Design review: a nanobody against excinuclease ABC subunit C

The nanobody covers a surface of excinuclease ABC subunit C from Candidatus Giovannonibacteria that spans strands, loops and a helical stretch. The strands present isoleucines and a glutamine, a polar loop runs beside them, and the helical part mixes aliphatic, polar and charged side chains. All structures and binding effects described here are computational predictions, and none has been measured.

Target sequence: MYFVYVLQSQKDGIIHIGSTGNVEKRLLAHNAGKVSYTKHKKPWQLIYREEVRDKHRAFSLERFYKTPQGQSILKKKIESKSQA

Starting nanobody: QVQLVESGGGSVQAGGSLRLSCVASGDTDSIDVLGWFRQAPGKEREGVAALYKVFRNTYYADSVKGRFTVSLDNAKNTVYLQMNSLKPEDTALYYCAAKLSLLGLPFSPGSYDYWGQGTQVTVSA

Folding the sequences together gives this model.
């Protein structure tokens, strides 16, 4: 069981997209400053998560969401969830 | 293609208020972040506020927190910057900007794809 997740910096709003087997543990790591590419923008807030069958599919989806076409899809998923 | 037109600038005494408007037109559905920037003479353009459309949340530079508020009227494609408790150091040309990517630095001018022509705000002591 894997997840793709989206964090937003509470400092300046920058978005981070990642994948993990444990969202809660990974969020704690980001907020403890243990991730070099996110440490300067902590604290982070979890704003979206999506369950994915396995690690490889989660990594592929993460990469897709970092593309312009993937961001269009991701935005629609977030909007659908917040309007529900 | 996005067009942005600012209005509402002017002159005000310190402690006063102004509300800037920025009307977006064209492919407005592609906009992910709306930002306000400012540039004083001889200084670099700096980020003031950012609004993320899909998350409906806002972020501010430390120098303006508590004094400035950004809001969006999505039906009118208009973003506002309410500026209260204005100080002489707020004097600048204020720009509205649109970012068509969800990723990237929200307070970096280089992250923004479209810009308005700017509206002047002058705050006298």
């Amino acid at each position: 069981m894997y997840f793709v997740y989206v964090l937003q910096s509470q400092k300046d709003g920058i978005i981070h997209i990642g994948s993990t087997g444990n969202v809660e543990k990974r969020l704690l790591a980001h907020n403890a400053g243990k991730v070099s590419y996110t440490k300067h923008k902590k604290p982070w807030q979890l704003i979206y998560r999506e369950e994915v069958r396995d690690k490889h599919r989660a990594f592929s989806l993460e990469r897709f969401y970092k593309t312009p076409q993937g961001q269009s899809i991701l935005k629609k998923k977030i909007e659908s969830k917040s309007q529900a | 293609q996005v067009q942005l037109v600012e209005s509402g600038g002017g002159s005000v005494q310190a402690g006063g208020s102004l509300r800037l408007s920025c009307v977006a037109s064209g492919d407005t559905d592609s906009i992910d972040v709306l930002g306000w920037f400012r540039q004083a003479p001889g200084k670099e353009r700096e980020g003031v506020a950012a609004l993320y459309k899909v998350f409906r949340n806002t972020y501010y530079a430390d120098s303006v927190k508590g004094r400035f508020t950004v809001s969006l009227d999505n039906a009118k494609n208009t973003v506002y910057l309410q500026m209260n408790s204005l100080k002489p150091e707020d004097t600048a040309l204020y720009y509205c900007a649109a970012k068509l990517s969800l990723l990237g630095l929200p307070f970096s001018p280089g992250s923004y794809d479209y810009w308005g022509q700017g509206t002047q705000v002058t705050v006298s002591a």

Residues are numbered sequentially along each chain, without an antibody numbering scheme. In the starting model, CDR1 meets the target's Lys75, CDR2 stretches from the target's Gln8 and Gly13 across to Ile78, and CDR3 lies over its Ile14, Ile15, Ile17 and Gln71. Each mutant carries one replacement in the binder and is compared with the template, meaning the best design up to that point.

Mutant 1. In the presence of Val54→Glu, predicted binding to the target appears greatly diminished. Val54, in CDR2, packs against the target's helical residues Lys75, Ile78 and Glu79, whereas the mutant has no reliable docked arrangement. Glutamate could in principle pair with Lys75, but it probably pays more for placing a charge beside Ile78 and near the like-charged Glu79. The template keeps valine.

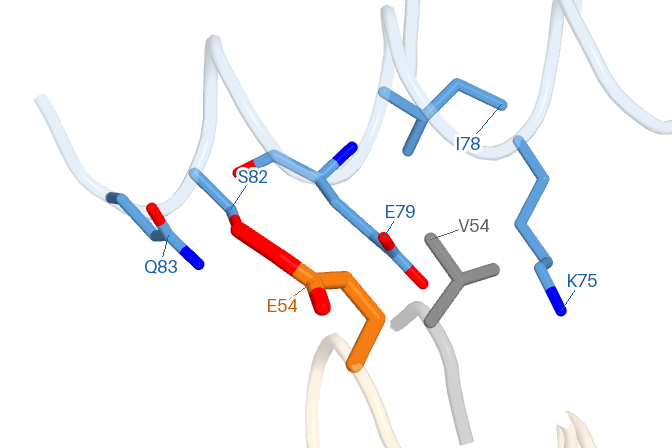
Val54→Glu beside the target's Lys75, Ile78 and Glu79, with the old side chain in gray, the new one in orange and target residues in blue. The close-ups each come from a single predicted structure, whose polar contacts are dashed; the discussion ignores those that don't recur across predictions.

Mutant 2. One would expect the Tyr59→Asn variant to bind the target far more weakly than the template. Tyr59, also in CDR2, hydrogen-bonds to the target's Gln8 and rests on Gln8, Gln10, Asp12 and Gly13. With asparagine, the complex cannot be modelled with confidence. An amide can still form hydrogen bonds, but it likely lacks the reach and broad face needed to cover this loop. Tyrosine stays.

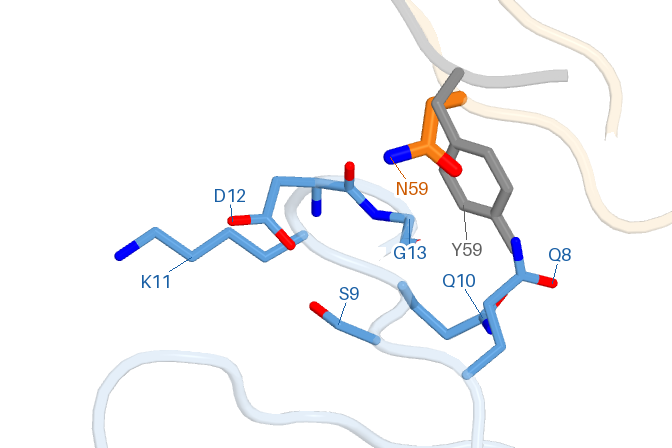
Tyr59→Asn and the target segment from Gln8 to Gly13.

Mutant 3. Asp29→Tyr appears to impair predicted binding severely. Asp29 sits in CDR1 at the rim of the interface, only grazing the target's Lys75, yet the mutant yields no dependable binding pose. So faint a contact does not explain the result, though a bulky ring might disturb the shape of CDR1. The replacement is dropped.

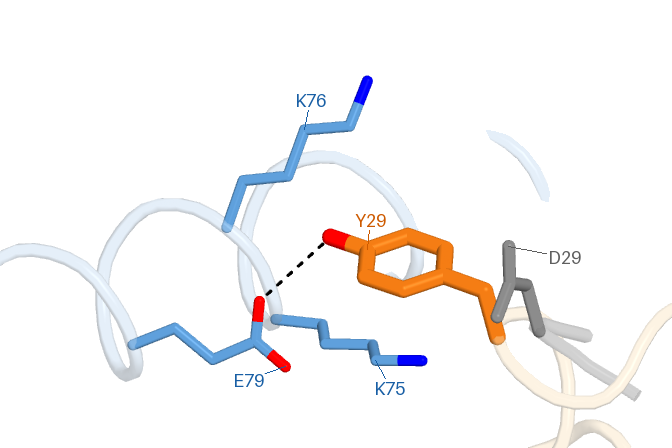
Asp29→Tyr near the target's Lys75, Lys76 and Glu79.

Mutant 4. When you put Phe55→Leu into the binder, predicted affinity for the target rises. The CDR2 phenylalanine touches the target's Gln8, Ile15, Ile47 and Ile78, while leucine retains only Ile47. The lost contacts cannot account for a gain, but a smaller aliphatic side chain may fit among these isoleucines with less crowding than a rigid ring. This mutant becomes the template.

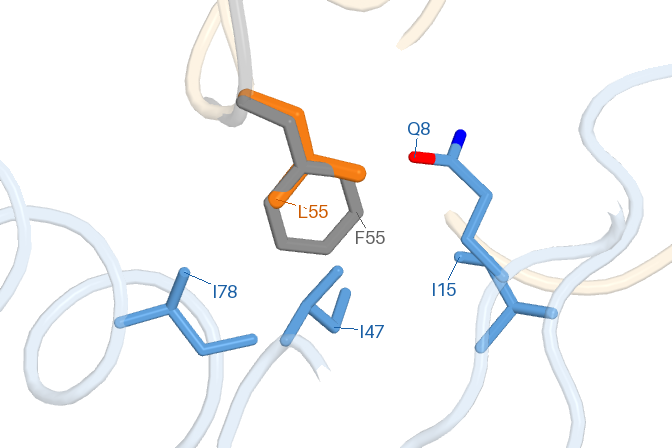
Phe55→Leu among the target's Gln8, Ile15, Ile47 and Ile78.

Mutant 5. With Pro106→Ile, the computed affinity of the binder falls sharply. Pro106, in CDR3, lies against the target's Asp12 and Ile14, and the isoleucine variant finds no convincing placement. Since isoleucine is amply hydrophobic, the likelier loss is the proline ring itself, which restrains the backbone and may hold CDR3 in its binding shape. Proline is retained.

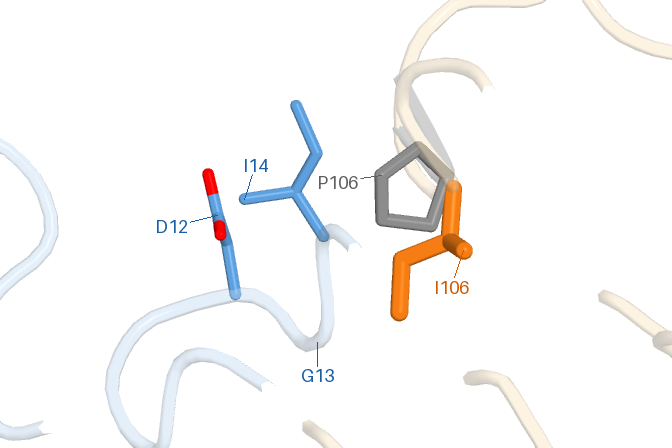
Pro106→Ile next to the target's Asp12, Gly13 and Ile14.

Mutant 6. In the presence of Gly104→Ile, modelled binding appears diminished. Both residues merely brush the target's Ile14, so the added side chain finds little to pack against. Elsewhere, the binder's Pro106 leaves the target's Asp12, although Asp32 gains packing on the target's Lys75 and Tyr59 gains a hydrogen bond to the backbone of its Ser9. Glycine may permit a CDR3 turn that a β-branched residue strains. The template is unchanged.

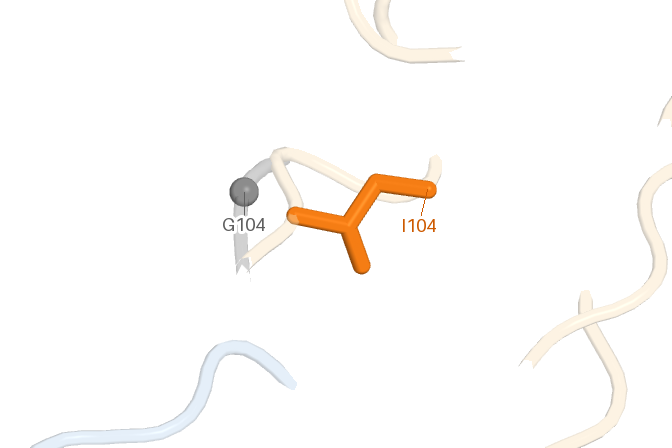
Gly104→Ile, with no target residue near enough to be drawn.

Mutant 7. Compared with the template, one would expect the Tyr59→Gln variant to bind much more weakly. Glutamine keeps only the contact with the target's Gly13, giving up the Gln8 hydrogen bond and the rest of tyrosine's packing. The binder's Tyr52 also loses its packing on the target's Gly13, and Phe107 loses Asp12. New contacts from Leu55 to the target's Ile78 and from Pro106 to Gly13 do not compensate. A longer amide seems no substitute for the ring, and Tyr59 remains.

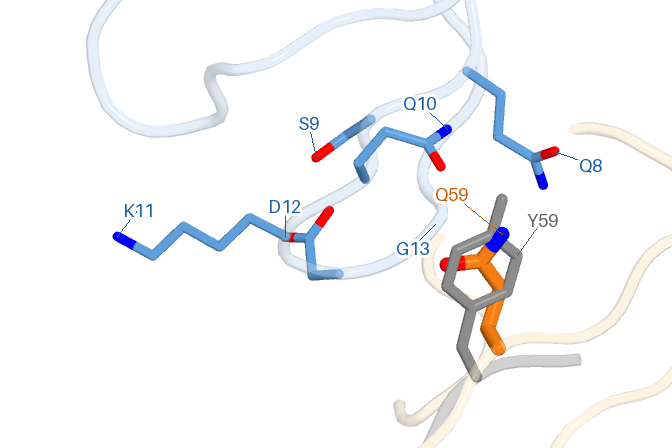
Tyr59→Gln alongside the target's Gln8, Gln10, Asp12 and Gly13.

Mutant 8. Asp29→Ser appears to have essentially no effect on predicted binding. Serine, like aspartate, makes only glancing contact with the target's Lys75. The negative charge therefore seems dispensable, which suggests that the earlier tyrosine suffered from its bulk or its effect on the loop. With nothing gained, the template keeps Asp29.

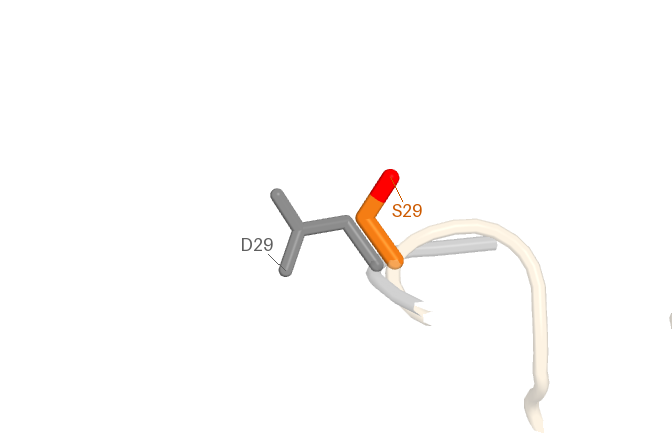
Asp29→Ser, where no target residue lies close enough to be shown.

Mutant 9. Put Phe107→Leu into the binder, and predicted affinity drops steeply. In the template, this CDR3 ring leans on the target's Asp12, but leucine makes no lasting contact. The binder's Tyr52, Leu103 and Pro106 also lose packing on the target's Gly13, Ile17 and Ile14, respectively, while Tyr59 gains a bond to the Ser9 backbone and Pro106 picks up Gly13. Such scattered changes suggest that the ring helps position CDR3 and its neighbors. Phenylalanine stays.

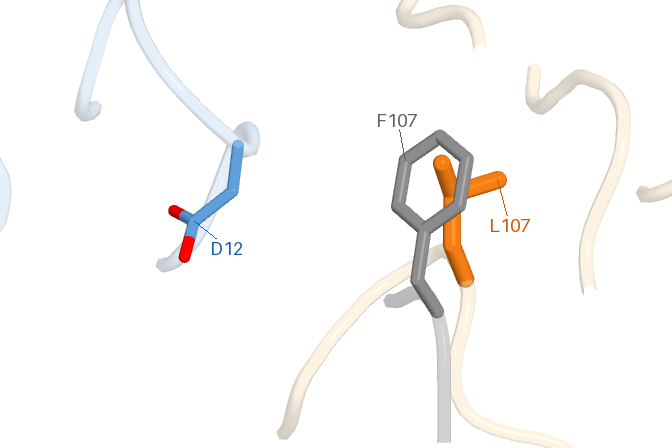
Phe107→Leu and the target's Asp12.

Mutant 10. With Tyr59→Leu, expected affinity for the target falls a long way. Tyrosine's hydrogen bond and packing along the target's Gln8 to Gly13 segment give way to a complex with no trustworthy pose. A hydrophobic side chain thus does not rescue what the amides lose. The site probably wants a long, flat residue with a polar tip, although these mutants do not separate ring from hydroxyl. The template stands.

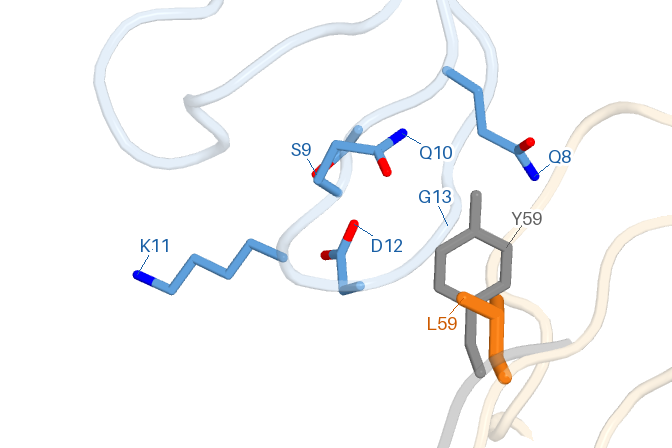
Tyr59→Leu facing the target's Gln8 and the stretch running to Gly13.

Mutant 11. In the presence of Asp32→Phe, predicted binding appears enhanced. This CDR1 position trades a salt bridge with the target's Lys75 for packing on Gln71, Ser72 and Lys75. The binder's Leu55 gains the target's Ile78 and Leu102 settles against Ile15 and Gln71, while Val54 lets go of Glu79. An exposed salt bridge is often worth little in water, and a ring covering the helix and the hydrocarbon stem of the lysine plausibly offers more. The template now carries both Phe32 and Leu55.

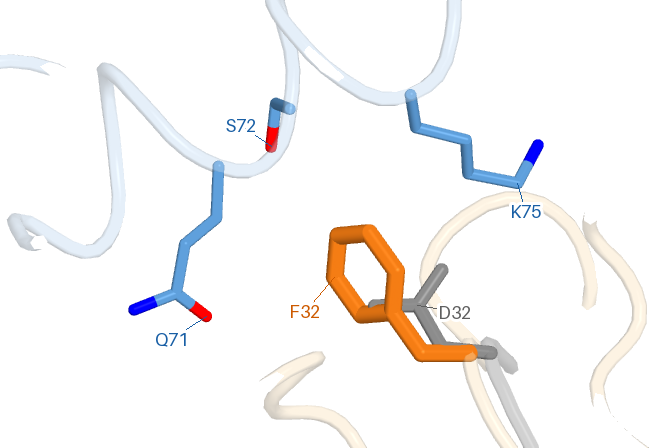
Asp32→Phe against the target's Gln71, Ser72 and Lys75.

Mutant 12. One would expect Phe107→Leu, made this time on the Phe32 template, to bind the target far more weakly. Leucine again fails to hold the target's Asp12, and the binder's Tyr52 and Pro106 again lose packing on the target's Gly13 and Ile14. Leu55 also comes off the target's Ile78. The binder's Asp29 backbone, Val54 and Tyr59 gain contacts with the target's Lys75, Glu79 and Ser9 backbone, respectively, without making up the loss. The repeat supports a structural role for Phe107, which is kept.

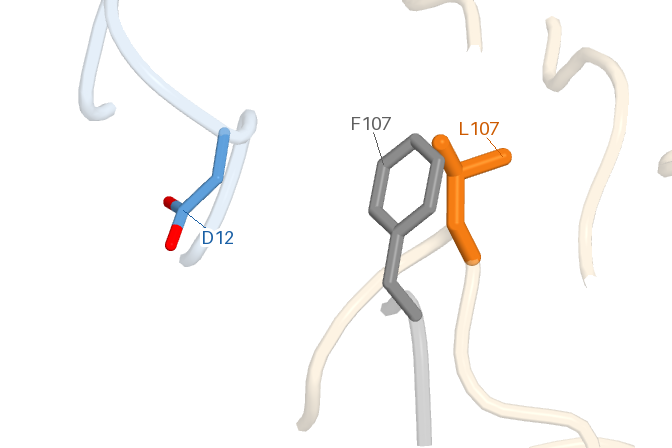
Phe107→Leu in the Phe32 template, shown with the target's Asp12.

Mutant 13. Tyr52→Gly appears to impair modelled binding profoundly. Tyr52, in CDR2, packs on the target's Gly13 and Ile15 and hydrogen-bonds to the Gly13 backbone. Without this side chain, no credible complex emerges. Glycine presumably leaves a gap over the target's surface and may also loosen CDR2. It is not carried forward.

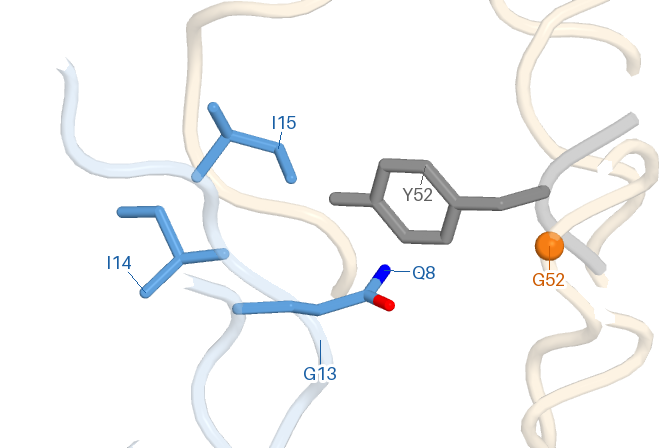
Tyr52→Gly near the target's Gln8, Gly13, Ile14 and Ile15.

Mutant 14. When you put Tyr52→Phe into the binder, predicted affinity holds about level. The ring still packs on the target's Gly13 and Ile15, the hydrogen bond disappears, and the binder's Pro106 gains contact with Gly13. Read with the glycine mutant, this suggests that the ring does most of the work and the hydroxyl adds little. The template retains tyrosine.

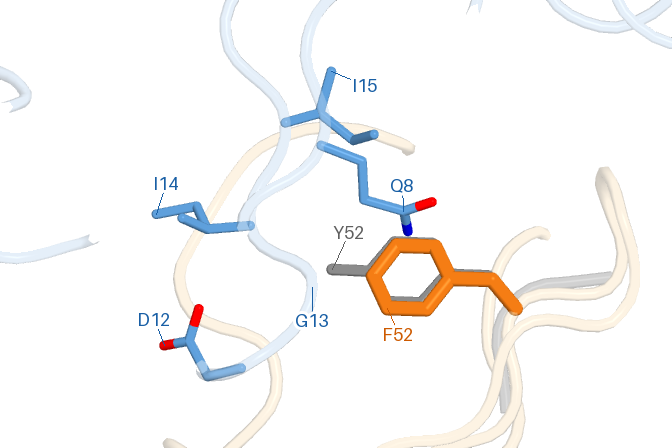
Tyr52→Phe with the target's Gln8, Asp12, Gly13, Ile14 and Ile15.

Mutant 15. With Phe32→Glu, computed affinity falls markedly. Glutamate restores a salt bridge to the target's Lys75 but surrenders the ring's packing along the helix. The binder's Val54 and Leu55 both lose the target's Ile78, and Leu102 loses its packing on Gln71, while Val54 regains Glu79. Both acidic residues trail phenylalanine here, so covering the helix seems to matter more than pairing with its charge. Phe32 stays.

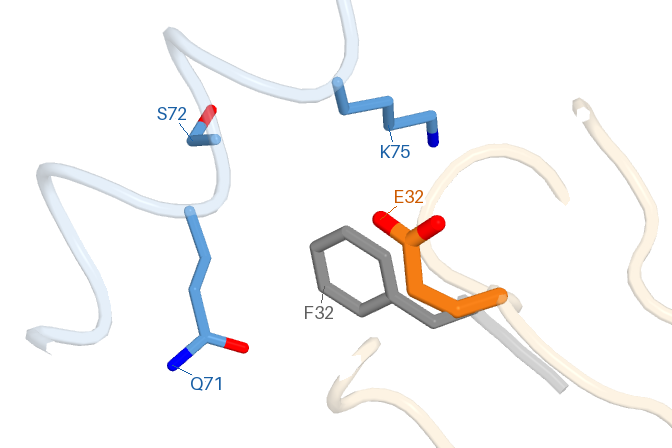
Phe32→Glu beside the target's Gln71, Ser72 and Lys75.

Mutant 16. In the presence of Leu55→Ile, predicted binding appears largely unaffected. Isoleucine keeps the target's Ile47 and exchanges Ile78 for Gln8, and the binder's Tyr59 adds a hydrogen bond to the target's Ser9 backbone. The site seems to accept an aliphatic residue of this size with either branching pattern. Leucine remains in the template.

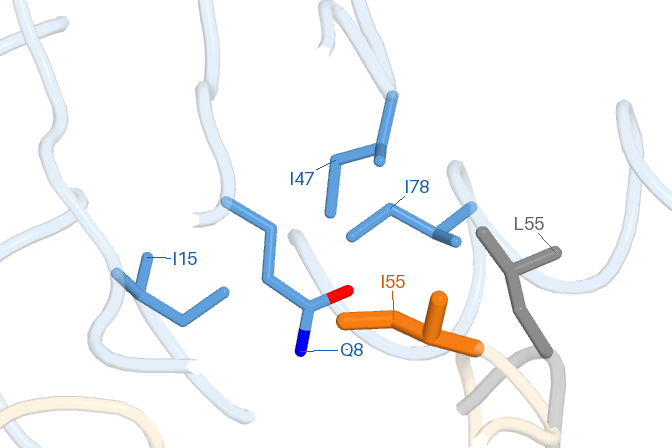
Leu55→Ile amid the target's Gln8, Ile15, Ile47 and Ile78.

Mutant 17. One would expect the Pro106→Gln variant to bind far more weakly than the template. Proline's packing on the target's Asp12 and Ile14 is replaced by a model with no well-supported pose. Polar glutamine thus fares poorly, as hydrophobic isoleucine does, consistent with a need for proline's compact ring and backbone restraint. The replacement is set aside.

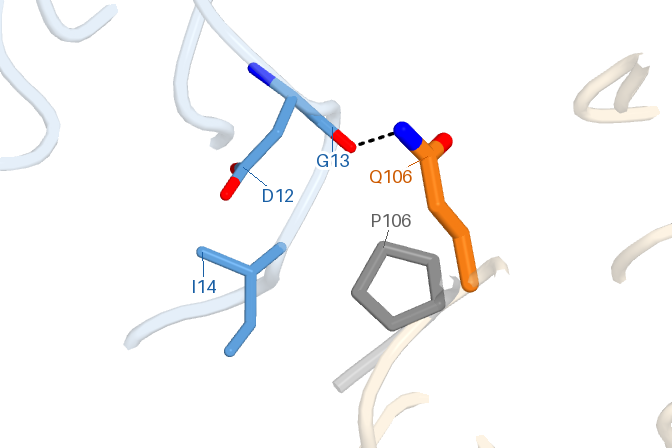
Pro106→Gln by the target's Asp12, Gly13 and Ile14.

The best design overall is mutant 11, which combines Asp32→Phe/Phe55→Leu. It is predicted to bind far better than the starting nanobody, although confidence in its modelled interface is only moderate.

Final sequence: QVQLVESGGGSVQAGGSLRLSCVASGDTDSIFVLGWFRQAPGKEREGVAALYKVLRNTYYADSVKGRFTVSLDNAKNTVYLQMNSLKPEDTALYYCAAKLSLLGLPFSPGSYDYWGQGTQVTVSA

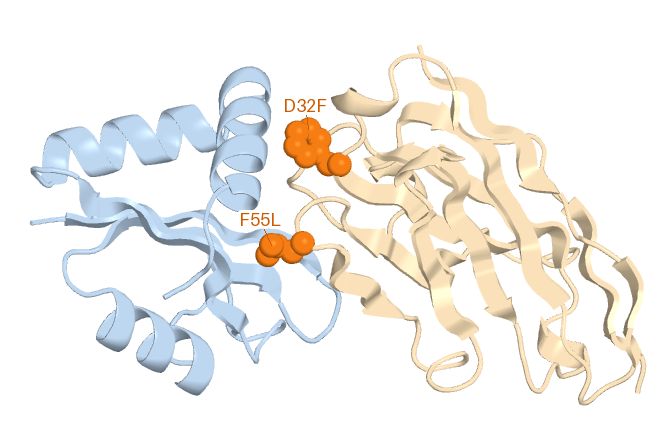
The final complex, with the target in pale blue, the binder in pale orange and the side chains that differ from the start as orange spheres.

For this target, the predictions favor close packing by side chains of the right shape. On the helical side, they prefer phenylalanine at binder position 32 over the target's Gln71, Ser72 and Lys75, valine at 54 against Lys75 and Ile78, and leucine or isoleucine at 55 by Ile47. Along the target's Gln8 to Ile15 segment, they favor an aromatic ring at 52, tyrosine at 59, proline at 106 and phenylalanine at 107, with glycine at 104 in the CDR3 loop.

The binder's Leu102, Leu103 and Leu105 cover the target's Ile14, Ile15 and Ile17, while Asn57 hydrogen-bonds to the target's Gln8, and Ser101 and the Leu102 backbone to its Gln71. These positions are untested, so only the model speaks for them. The predictions argue against acidic residues at 32 or 54 despite the nearby lysine, against bulk at 29 or 104, and against giving up the rings at 52, 59, 106 or 107.